# Mutating a minibinder against gluconokinase

Target, gluconokinase: MKLILVMGVSSSGKSTIASLLSDSFNANHTSKPSTFSTFMDADTYHPASNLAKMSSGIPLTDTDRIPWLTHINTVVKQQTSDIVVLGCSALKRGYRDILKDGVDKFVIVYLEGGEEVLRRRIEGRKGHFMKANMLTSQLATLEVPTSDEASQLITVNIDQSMESIVKEIESQLGI

Starting binder: SEEEEIEEIFEEVEEYLDEAEEEMPSEVVKNLRKIFKKFKKKGKITVEEAEAFRNRILEVMISYFEV

Backbone model:
């Protein structure tokens, strides 16, 4: 089973791209009775303890994130599809190391955008103040992935349409 | 005035919570709104206390997205 991690900062479109990419894989492999590709959104897998902590007004720490990432890795390995496409910010190398543990093939799709492009994406949306503050923190936290982390590293610039991004990813995958 | 500064800070917190409804689990946002409501009813809130509360709400939100 292959894990494709679609990563980037929160305004990069990673969940949308991951979902579209997974849909494209399934559209191109209709000969199987089971699903060829599964989409997973990391944000839906927070443990109840993390939700309770945030609900109490207490920020999460890296210690809180380890069980969450470990749980995601467990769920990934339980999938019966040929491919899992995971949308996750995965800003630190240590996080990506947890997510990839024990998978047969690991591919990183890094949605890259300059700060100016990312800020323009935020400014066009309602409630942009919080998102602008988050962008600064995420860019400071980001450890840009390197090719030694995965069997393939695909870097795609986000200053293009979602359709163009998906096609570029598919081209680099050889499909 | 100090009262005006505090109200501006509270408006910022309301905006942050409104933004969070689109991006964060509804249970978390609901409880953060309860905490904010309780904070506003405290009485005799300083600008420093209002700023600290706003910064705490931001820290929670940032910590959710910082994976």
């Amino acid at each position: 089973m292959k894990l494709i991690l679609v990563m980037g900062v929160s305004s990069s479109g990673k969940s949308t791209i991951a979902s579209l990419l997974s849909d494209s894989f399934n559209a191109n492999h209709t000969s199987k009775p089971s699903t060829f590709s599964t989409f997973m959104d990391a944000d839906t897998y927070h443990p109840a303890s993390n939700l309770a902590k945030m609900s109490s007004g207490i920020p999460l720490t890296d210690t809180d994130r380890i069980p969450w990432l470990t749980h995601i890795n467990t769920v990934v390995k339980q999938q019966t599809s040929d491919i899992v496409v995971l949308g996750c910010s995965a800003l630190k190398r240590g996080y990506r190391d947890i997510l990839k543990d024990g998978v047969d093939k690991f591919v990183i799709v890094y949605l890259e955008g300059g700060e100016e492009v990312l800020r323009r994406r935020i400014e066009g949306r309602k409630g942009h103040f919080m998102k602008a503050n988050m962008l600064t923190s995420q860019l400071a936290t980001l450890e840009v992935p390197t090719s030694d982390e995965a069997s393939q590293l695909i870097t795609v610039n986000i200053d293009q349409s979602m359709e163009s991004i998906v096609k570029e990813i598919e081209s680099q995958l050889g499909i | 005035s100090e009262e005006e500064e505090i109200e501006e800070i509270f408006e910022e917190v309301e905006e942050y919570l409104d933004e969070a409804e689109e991006e964060m689990p509804s249970e978390v946002v609901k409880n953060l709104r309860k905490i904010f409501k309780k904070f506003k009813k405290k009485g005799k809130i300083t600008v420093e206390e209002a700023e600290a509360f706003r910064n705490r709400i931001l820290e929670v939100m940032i910590s959710y997205f910082e994976v």

All structures and outcomes here come from a structural model and are plausible predictions that no experiment has checked.

## Variant 1: E15L, R56M, S63V

In the starting binder, our current lead, E15 in helix 1 rests on target F129. In helix 3, R56 and S63 hydrogen-bond to the backbone of target G57 and L60, respectively.

The variant is predicted to underperform the lead by a wide margin. L15 only grazes target G127, while M56 and V63 keep nearby packing but cannot form those side-chain hydrogen bonds. Exposed backbone here probably needs polar partners.

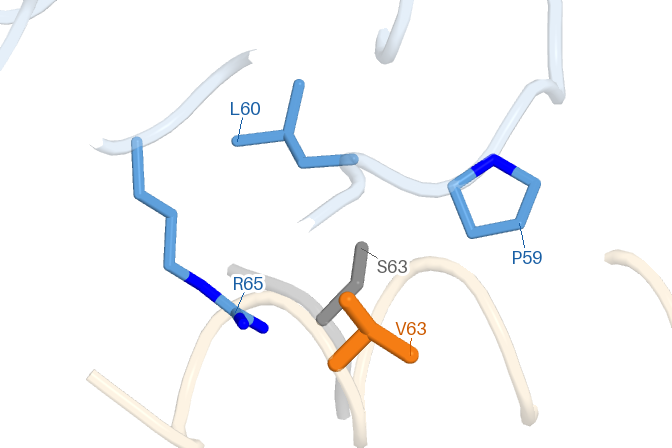
Binder S63V beside target P59, L60 and R65, with the old side chain gray, the new one orange and target residues blue. In every panel, a dashed line is a polar contact in that particular model; some don't hold up in repeat predictions, and the text doesn't count them.

## Variant 2: M61H, V67I

Binder M61, in helix 3, lies against target M130. The terminal V67 contacts target R65, W68, L69 and Y95.

The model indicates impaired binding. H61 shifts to target M134, and I67, although larger, loses target L69 and Y95. The tail may have little spare room, or histidine may suit the methionine patch poorly.

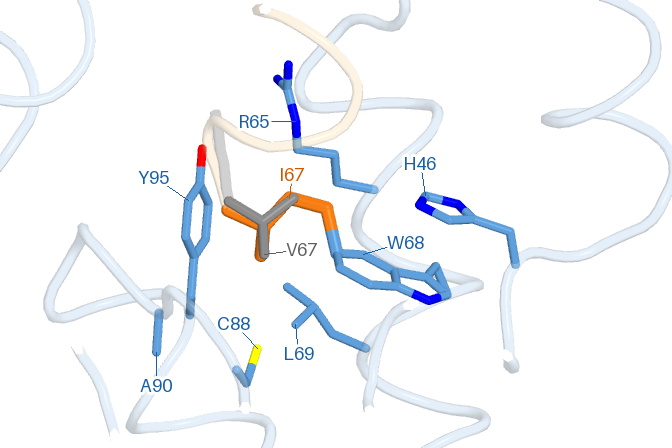
Binder V67I among target residues including R65, W68, L69 and Y95.

## Variant 3: E19I, S63M, V67K

Binder E19, in helix 1, hydrogen-bonds to the backbone of target F129 and M130. S63 bonds to target L60, and V67 sits by target W68.

According to the prediction, this variant binds worse than the lead. K67 gains a salt bridge with target D43, but I19 and M63 give up their side-chain hydrogen bonds, which may outweigh it.

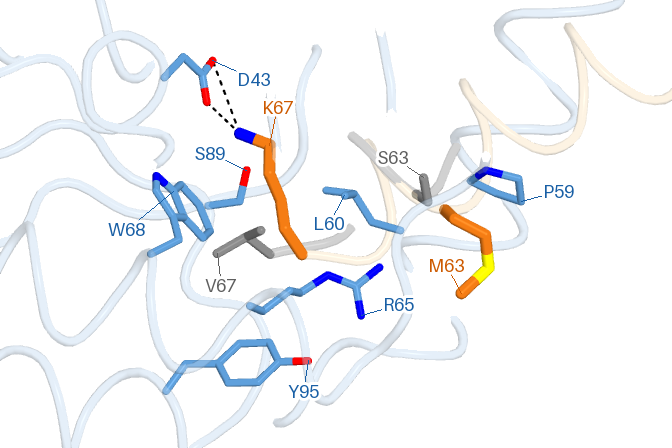
Binder V67K and S63M near target D43, P59, L60, R65 and W68.

## Variant 4: E23Q, V28Q

Binder E23, in helix 1, forms a salt bridge with target R125. V28, in helix 2, nestles against target L51 and M54.

This pair is expected to fall far short of the lead. Q23 loses the bridge, and Q28 trades target M54 for a hydrogen bond to target S55. A polar amide is probably a poor match for that hydrophobic patch.

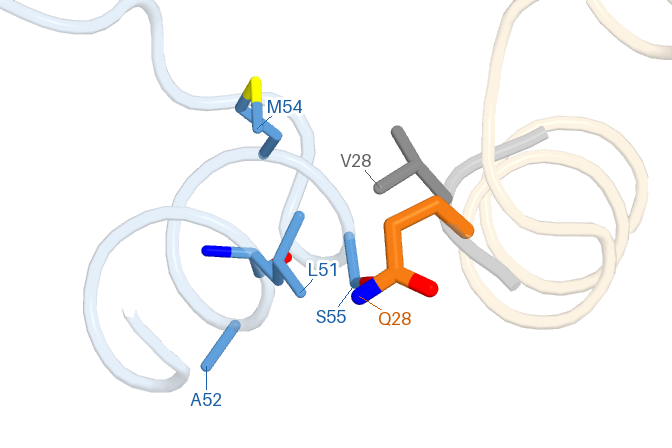
Binder V28Q beside target L51, A52, M54 and S55.

## Variant 5: E23L

This mutation alone replaces the binder's salt-bridge partner for target R125.

Modelled binding is essentially unaltered, and the lead stays. L23 only brushes target M130, K131 and M134. The bridge therefore seems dispensable, which points toward V28Q in variant 4, although glutamine at 23 is not tested alone.

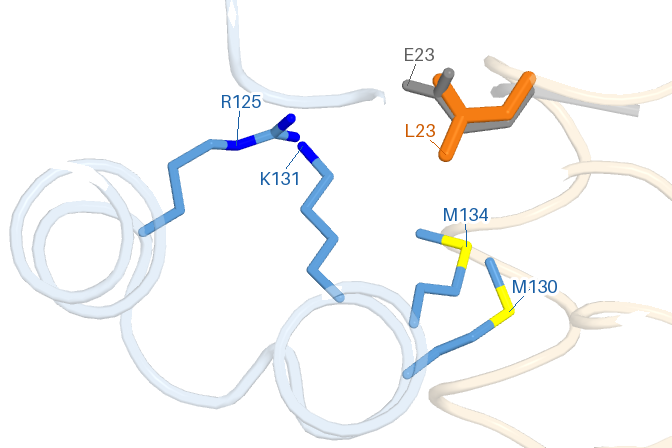
Binder E23L near target R125, M130, K131 and M134.

## Variant 6: R56Q, E66D

In helix 3, binder R56 bonds to the backbone of target G57, and E66 hydrogen-bonds to target S137 and T141.

The variant is predicted to bind better and becomes the current lead. Q56 and D66 preserve these bonds with shorter side chains. Less flexibility to lose on binding might help, but the contacts do not explain the gain or show which mutation supplies it.

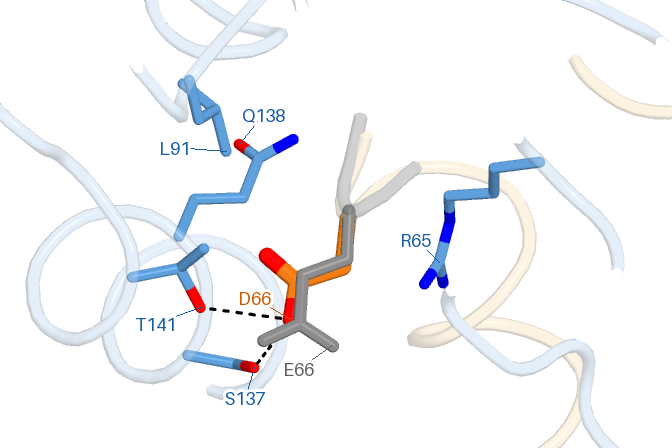
Binder E66D with target R65, L91, S137, Q138 and T141.

## Variant 7: E19D, N31R, Y64K

In the new lead, binder E19 lies on target G127 and M130, N31 in helix 2 touches target S55, and Y64 in helix 3 contacts target H46 and M54.

The computed standing is far below the lead. R31 still touches target S55, while D19 and K64 form salt bridges with target K131 and D43. These seem poor compensation for the lost packing at 19 and the aromatic ring against target H46.

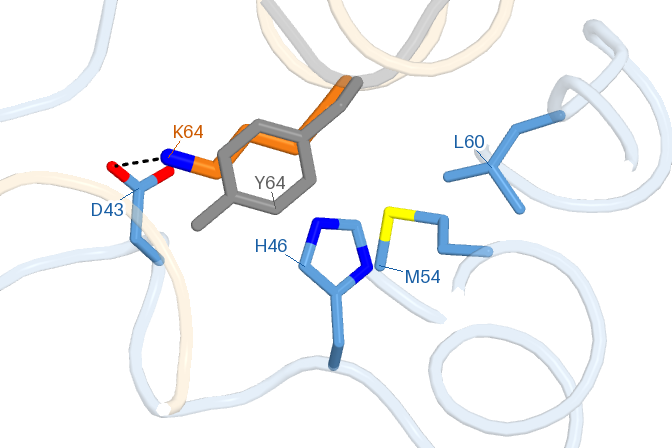
Binder Y64K among target D43, H46, M54 and L60.

## Variant 8: E22W, V28N, I62Q

Binder E22, in helix 1, scarcely reaches target R125. V28 covers target L51 and M54, and I62 in helix 3 meets target M134.

The model reports severely impaired binding and cannot place the binder reliably, so no new contacts can be read. V28N would fit the earlier suspicion about amides at 28, but any of these mutations could contribute.

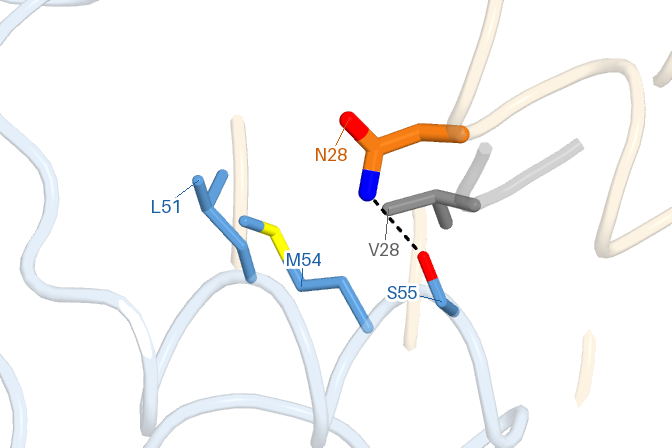
Binder V28N at target L51, M54 and S55.

## Variant 9: I35T, V60E, F65Y

Binder I35, in helix 2, touches target S56. In helix 3, V60 sits against target M54, G57, I58 and P59, and F65 against target M134.

Predicted binding is much worse, again without a trustworthy docked structure. Pushing a charge into the largely nonpolar site around V60 is a plausible cause, though it is not isolated.

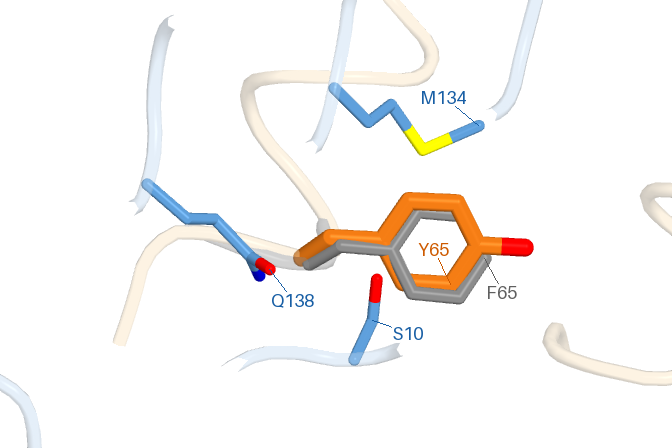
Binder F65Y near target S10, M134 and Q138.

## Variant 10: E19R, E23K, L32I

Binder E19 rests on target G127 and M130, and E23 now pairs with target K131. L32, in helix 2, skims target M54, S55 and G57.

The set is predicted to trail the lead badly. R19 moves toward target K126, K23 has no stable contact, and I32 remains marginal. Both charge reversals face a stretch carrying target R125, K126 and K131, so repulsion is likely.

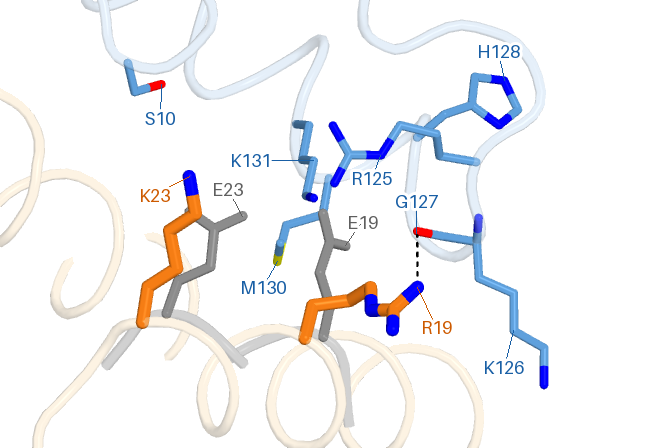
Binder E19R and E23K facing target R125, K126, G127, M130 and K131.

## Variant 11: V67S

The binder's last residue contacts target R65, W68 and Y95, and makes a backbone hydrogen bond with target L91.

The model shows improved binding, and V67S joins the lead. S67 keeps target W68 and hydrogen-bonds to target R65. A small polar group apparently serves this site better than valine's broader packing.

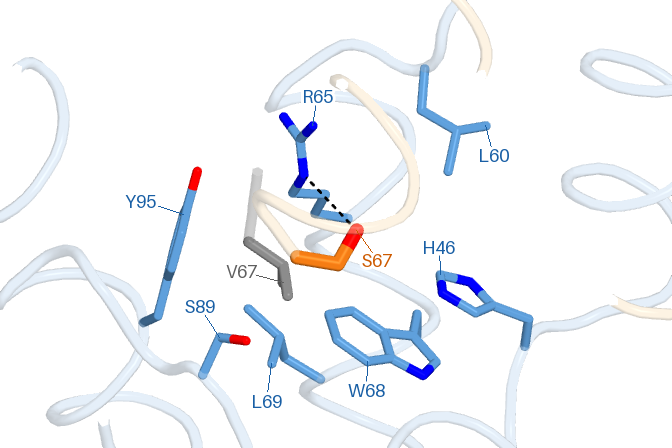
Binder V67S among target residues including R65, W68 and Y95.

## Variant 12: E14D, E27I, I62R

Binder E14, in helix 1, makes no lasting target contact. E27, in helix 2, grazes target S55, and I62 lies on target M134.

According to the prediction, this variant binds better, so all three mutations carry forward. D14 stays off the interface, and I27 lightly touches target L51 and S55. R62 keeps target M134, reaches target S137 and hydrogen-bonds to target N133. Its long stem and polar tip suit this mixed surface, making it the likeliest, though unproven, contributor.

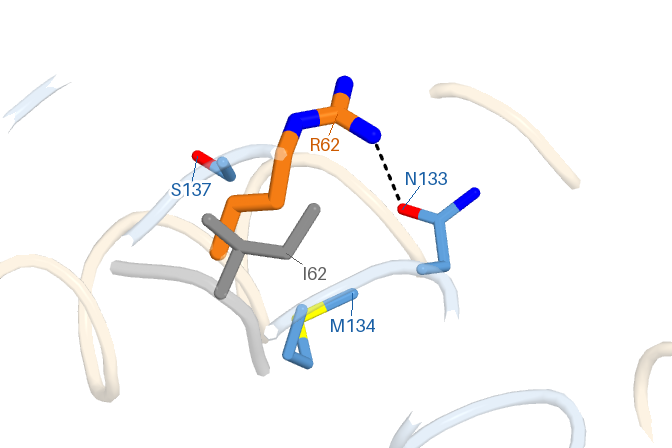
Binder I62R against target N133, M134 and S137.

## Variant 13: E19W, S63M

In this lead, binder E19 hydrogen-bonds to the backbone of target F129, M130 and K131 and forms a salt bridge with K131. S63 still bonds to target L60.

The pair is expected to underperform the lead. W19 spreads onto target M134 and M63 retains target P59 and L60, but those polar interactions vanish. Bulk seems unable to replace them.

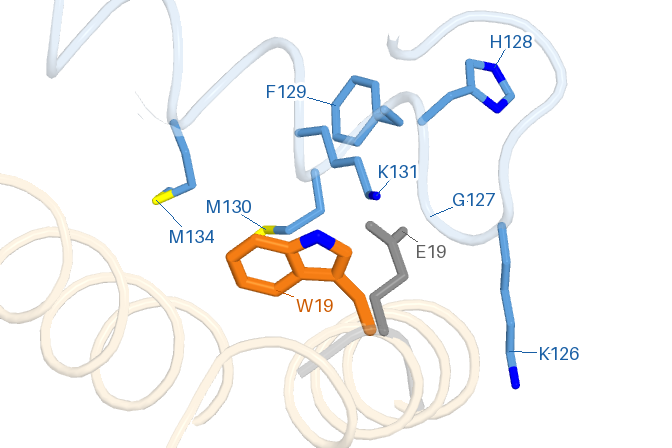
Binder E19W along target K126 to K131 and M134.

## Variant 14: Y16M, E19R

Binder Y16, in helix 1, covers target F129 and M130, next to the backbone that E19 engages.

Modelled binding is impaired. M16 loses target F129, while R19 abandons the backbone bonds and brings a positive charge close to target K131. As in variant 10, arginine looks electrostatically mismatched, though the missing ring may also matter.

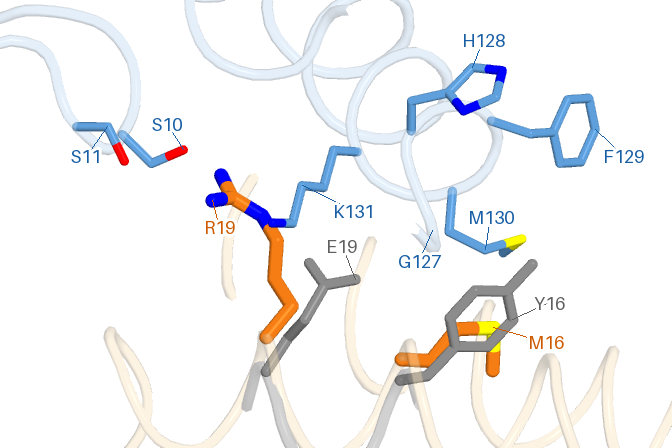
Binder E19R and Y16M near target G127, H128, F129, M130 and K131.

## Variant 15: E59Y, Y64F, F65Y

In helix 3, binder E59 touches target P59, Y64 meets target H46 and M54, and F65 fits among target S10, M130, M134 and Q138.

The variant is predicted to bind far worse. Y59 and F64 retain their neighbors, with F64 adding target D43, but Y65 stops packing against target S10, M130 and Q138. Its hydroxyl may not fit there, which would also agree with variant 9.

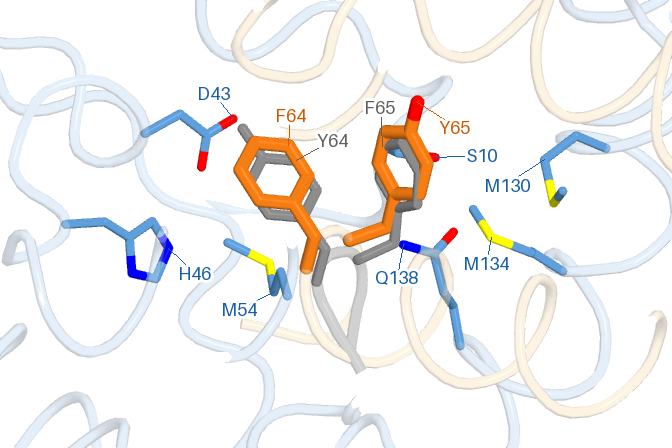
Binder F65Y and Y64F with target S10, D43, H46, M54, M130, M134 and Q138.

## Variant 16: E19I, S63M

These mutations from variant 3 return without V67K. Binder E19 grips target F129 to K131, and S63 bonds to target L60.

The computed result lies far below the lead. Both replacements still touch the target but lose their side-chain polar bonds, and binder Y16 slips off target F129. Variant 13 shares S63M and drops less, suggesting that tryptophan compensates at 19 better than isoleucine.

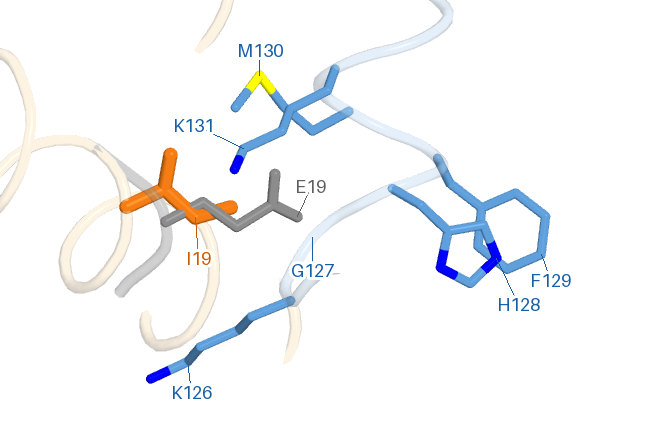
Binder E19I beside target K126 through K131.

## Variant 17: V28W

Binder V28 presents a compact hydrophobic side chain to target L51 and M54.

The model indicates impaired binding. W28 additionally reaches target H46, N50 and L60, but binder P25 leaves target L51 and E19 loses its salt bridge. The large ring probably nudges the binder out of its preferred position.

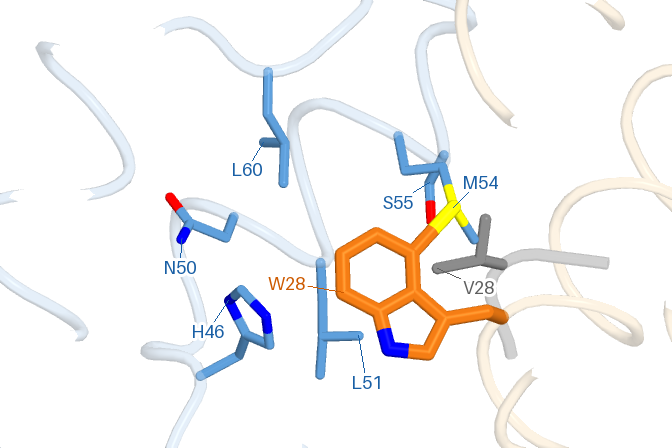
Binder V28W among target H46, N50, L51, M54, S55 and L60.

## Variant 18: A20R, E23Q, Y64F

In helix 1, binder A20 barely reaches target M130, and E23 leans on target K131. Y64 contacts target H46 and M54.

Predicted binding is much worse than the lead's. R20 finds no steady partner, Q23 only grazes target D43, and F64 keeps its neighbors. Binder Y16 loses target F129 and E19 loses target G127 and H128, suggesting that helix 1 shifts, perhaps to accommodate the arginine.

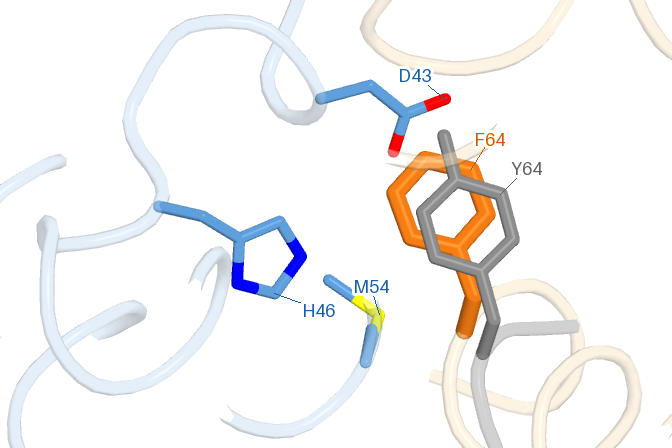
Binder Y64F beside target D43, H46 and M54.

## What the target wants from a binder

The best design is variant 12, carrying E14D, E27I, R56Q, I62R, E66D and V67S. It is predicted to bind far better than the start, with a confidently modelled interface.

Final binder: SEEEEIEEIFEEVDEYLDEAEEEMPSIVVKNLRKIFKKFKKKGKITVEEAEAFRNQILEVMRSYFDS

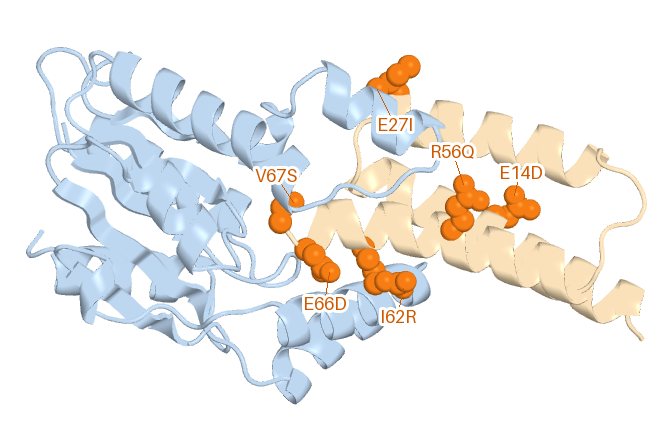
The final complex, with the target pale blue, the binder pale orange and side chains that differ from the start as orange spheres.

The predictions favor polar side chains that meet exposed target backbone: binder E19 at target F129 to K131, Q56 at target G57, and S63 at target L60. Near the binder's end, they favor R62 reaching target N133, D66 bonding to target S137, and a small S67 bonding to target R65.

Between these, the models favor closely fitted packing. Compact valines at binder 28 and 60 cover the target surface from L51 to P59, and M61 meets target M130 and M134. Aromatic Y16, Y64 and F65 lie on target F129, H46 and M134, respectively. Binder position 23 tolerates leucine in the starting background.

The predictions disfavor positive charge facing target K131, hydrophobic replacements at binder 19 and 63, amides or tryptophan at 28, charge at 60 and tyrosine at 65. Of the mutations behind these warnings, only V28W is tested alone, so the rest are inferences from combinations. Extra contacts or new salt bridges do not by themselves improve predicted binding, especially when existing hydrogen bonds or packing are lost.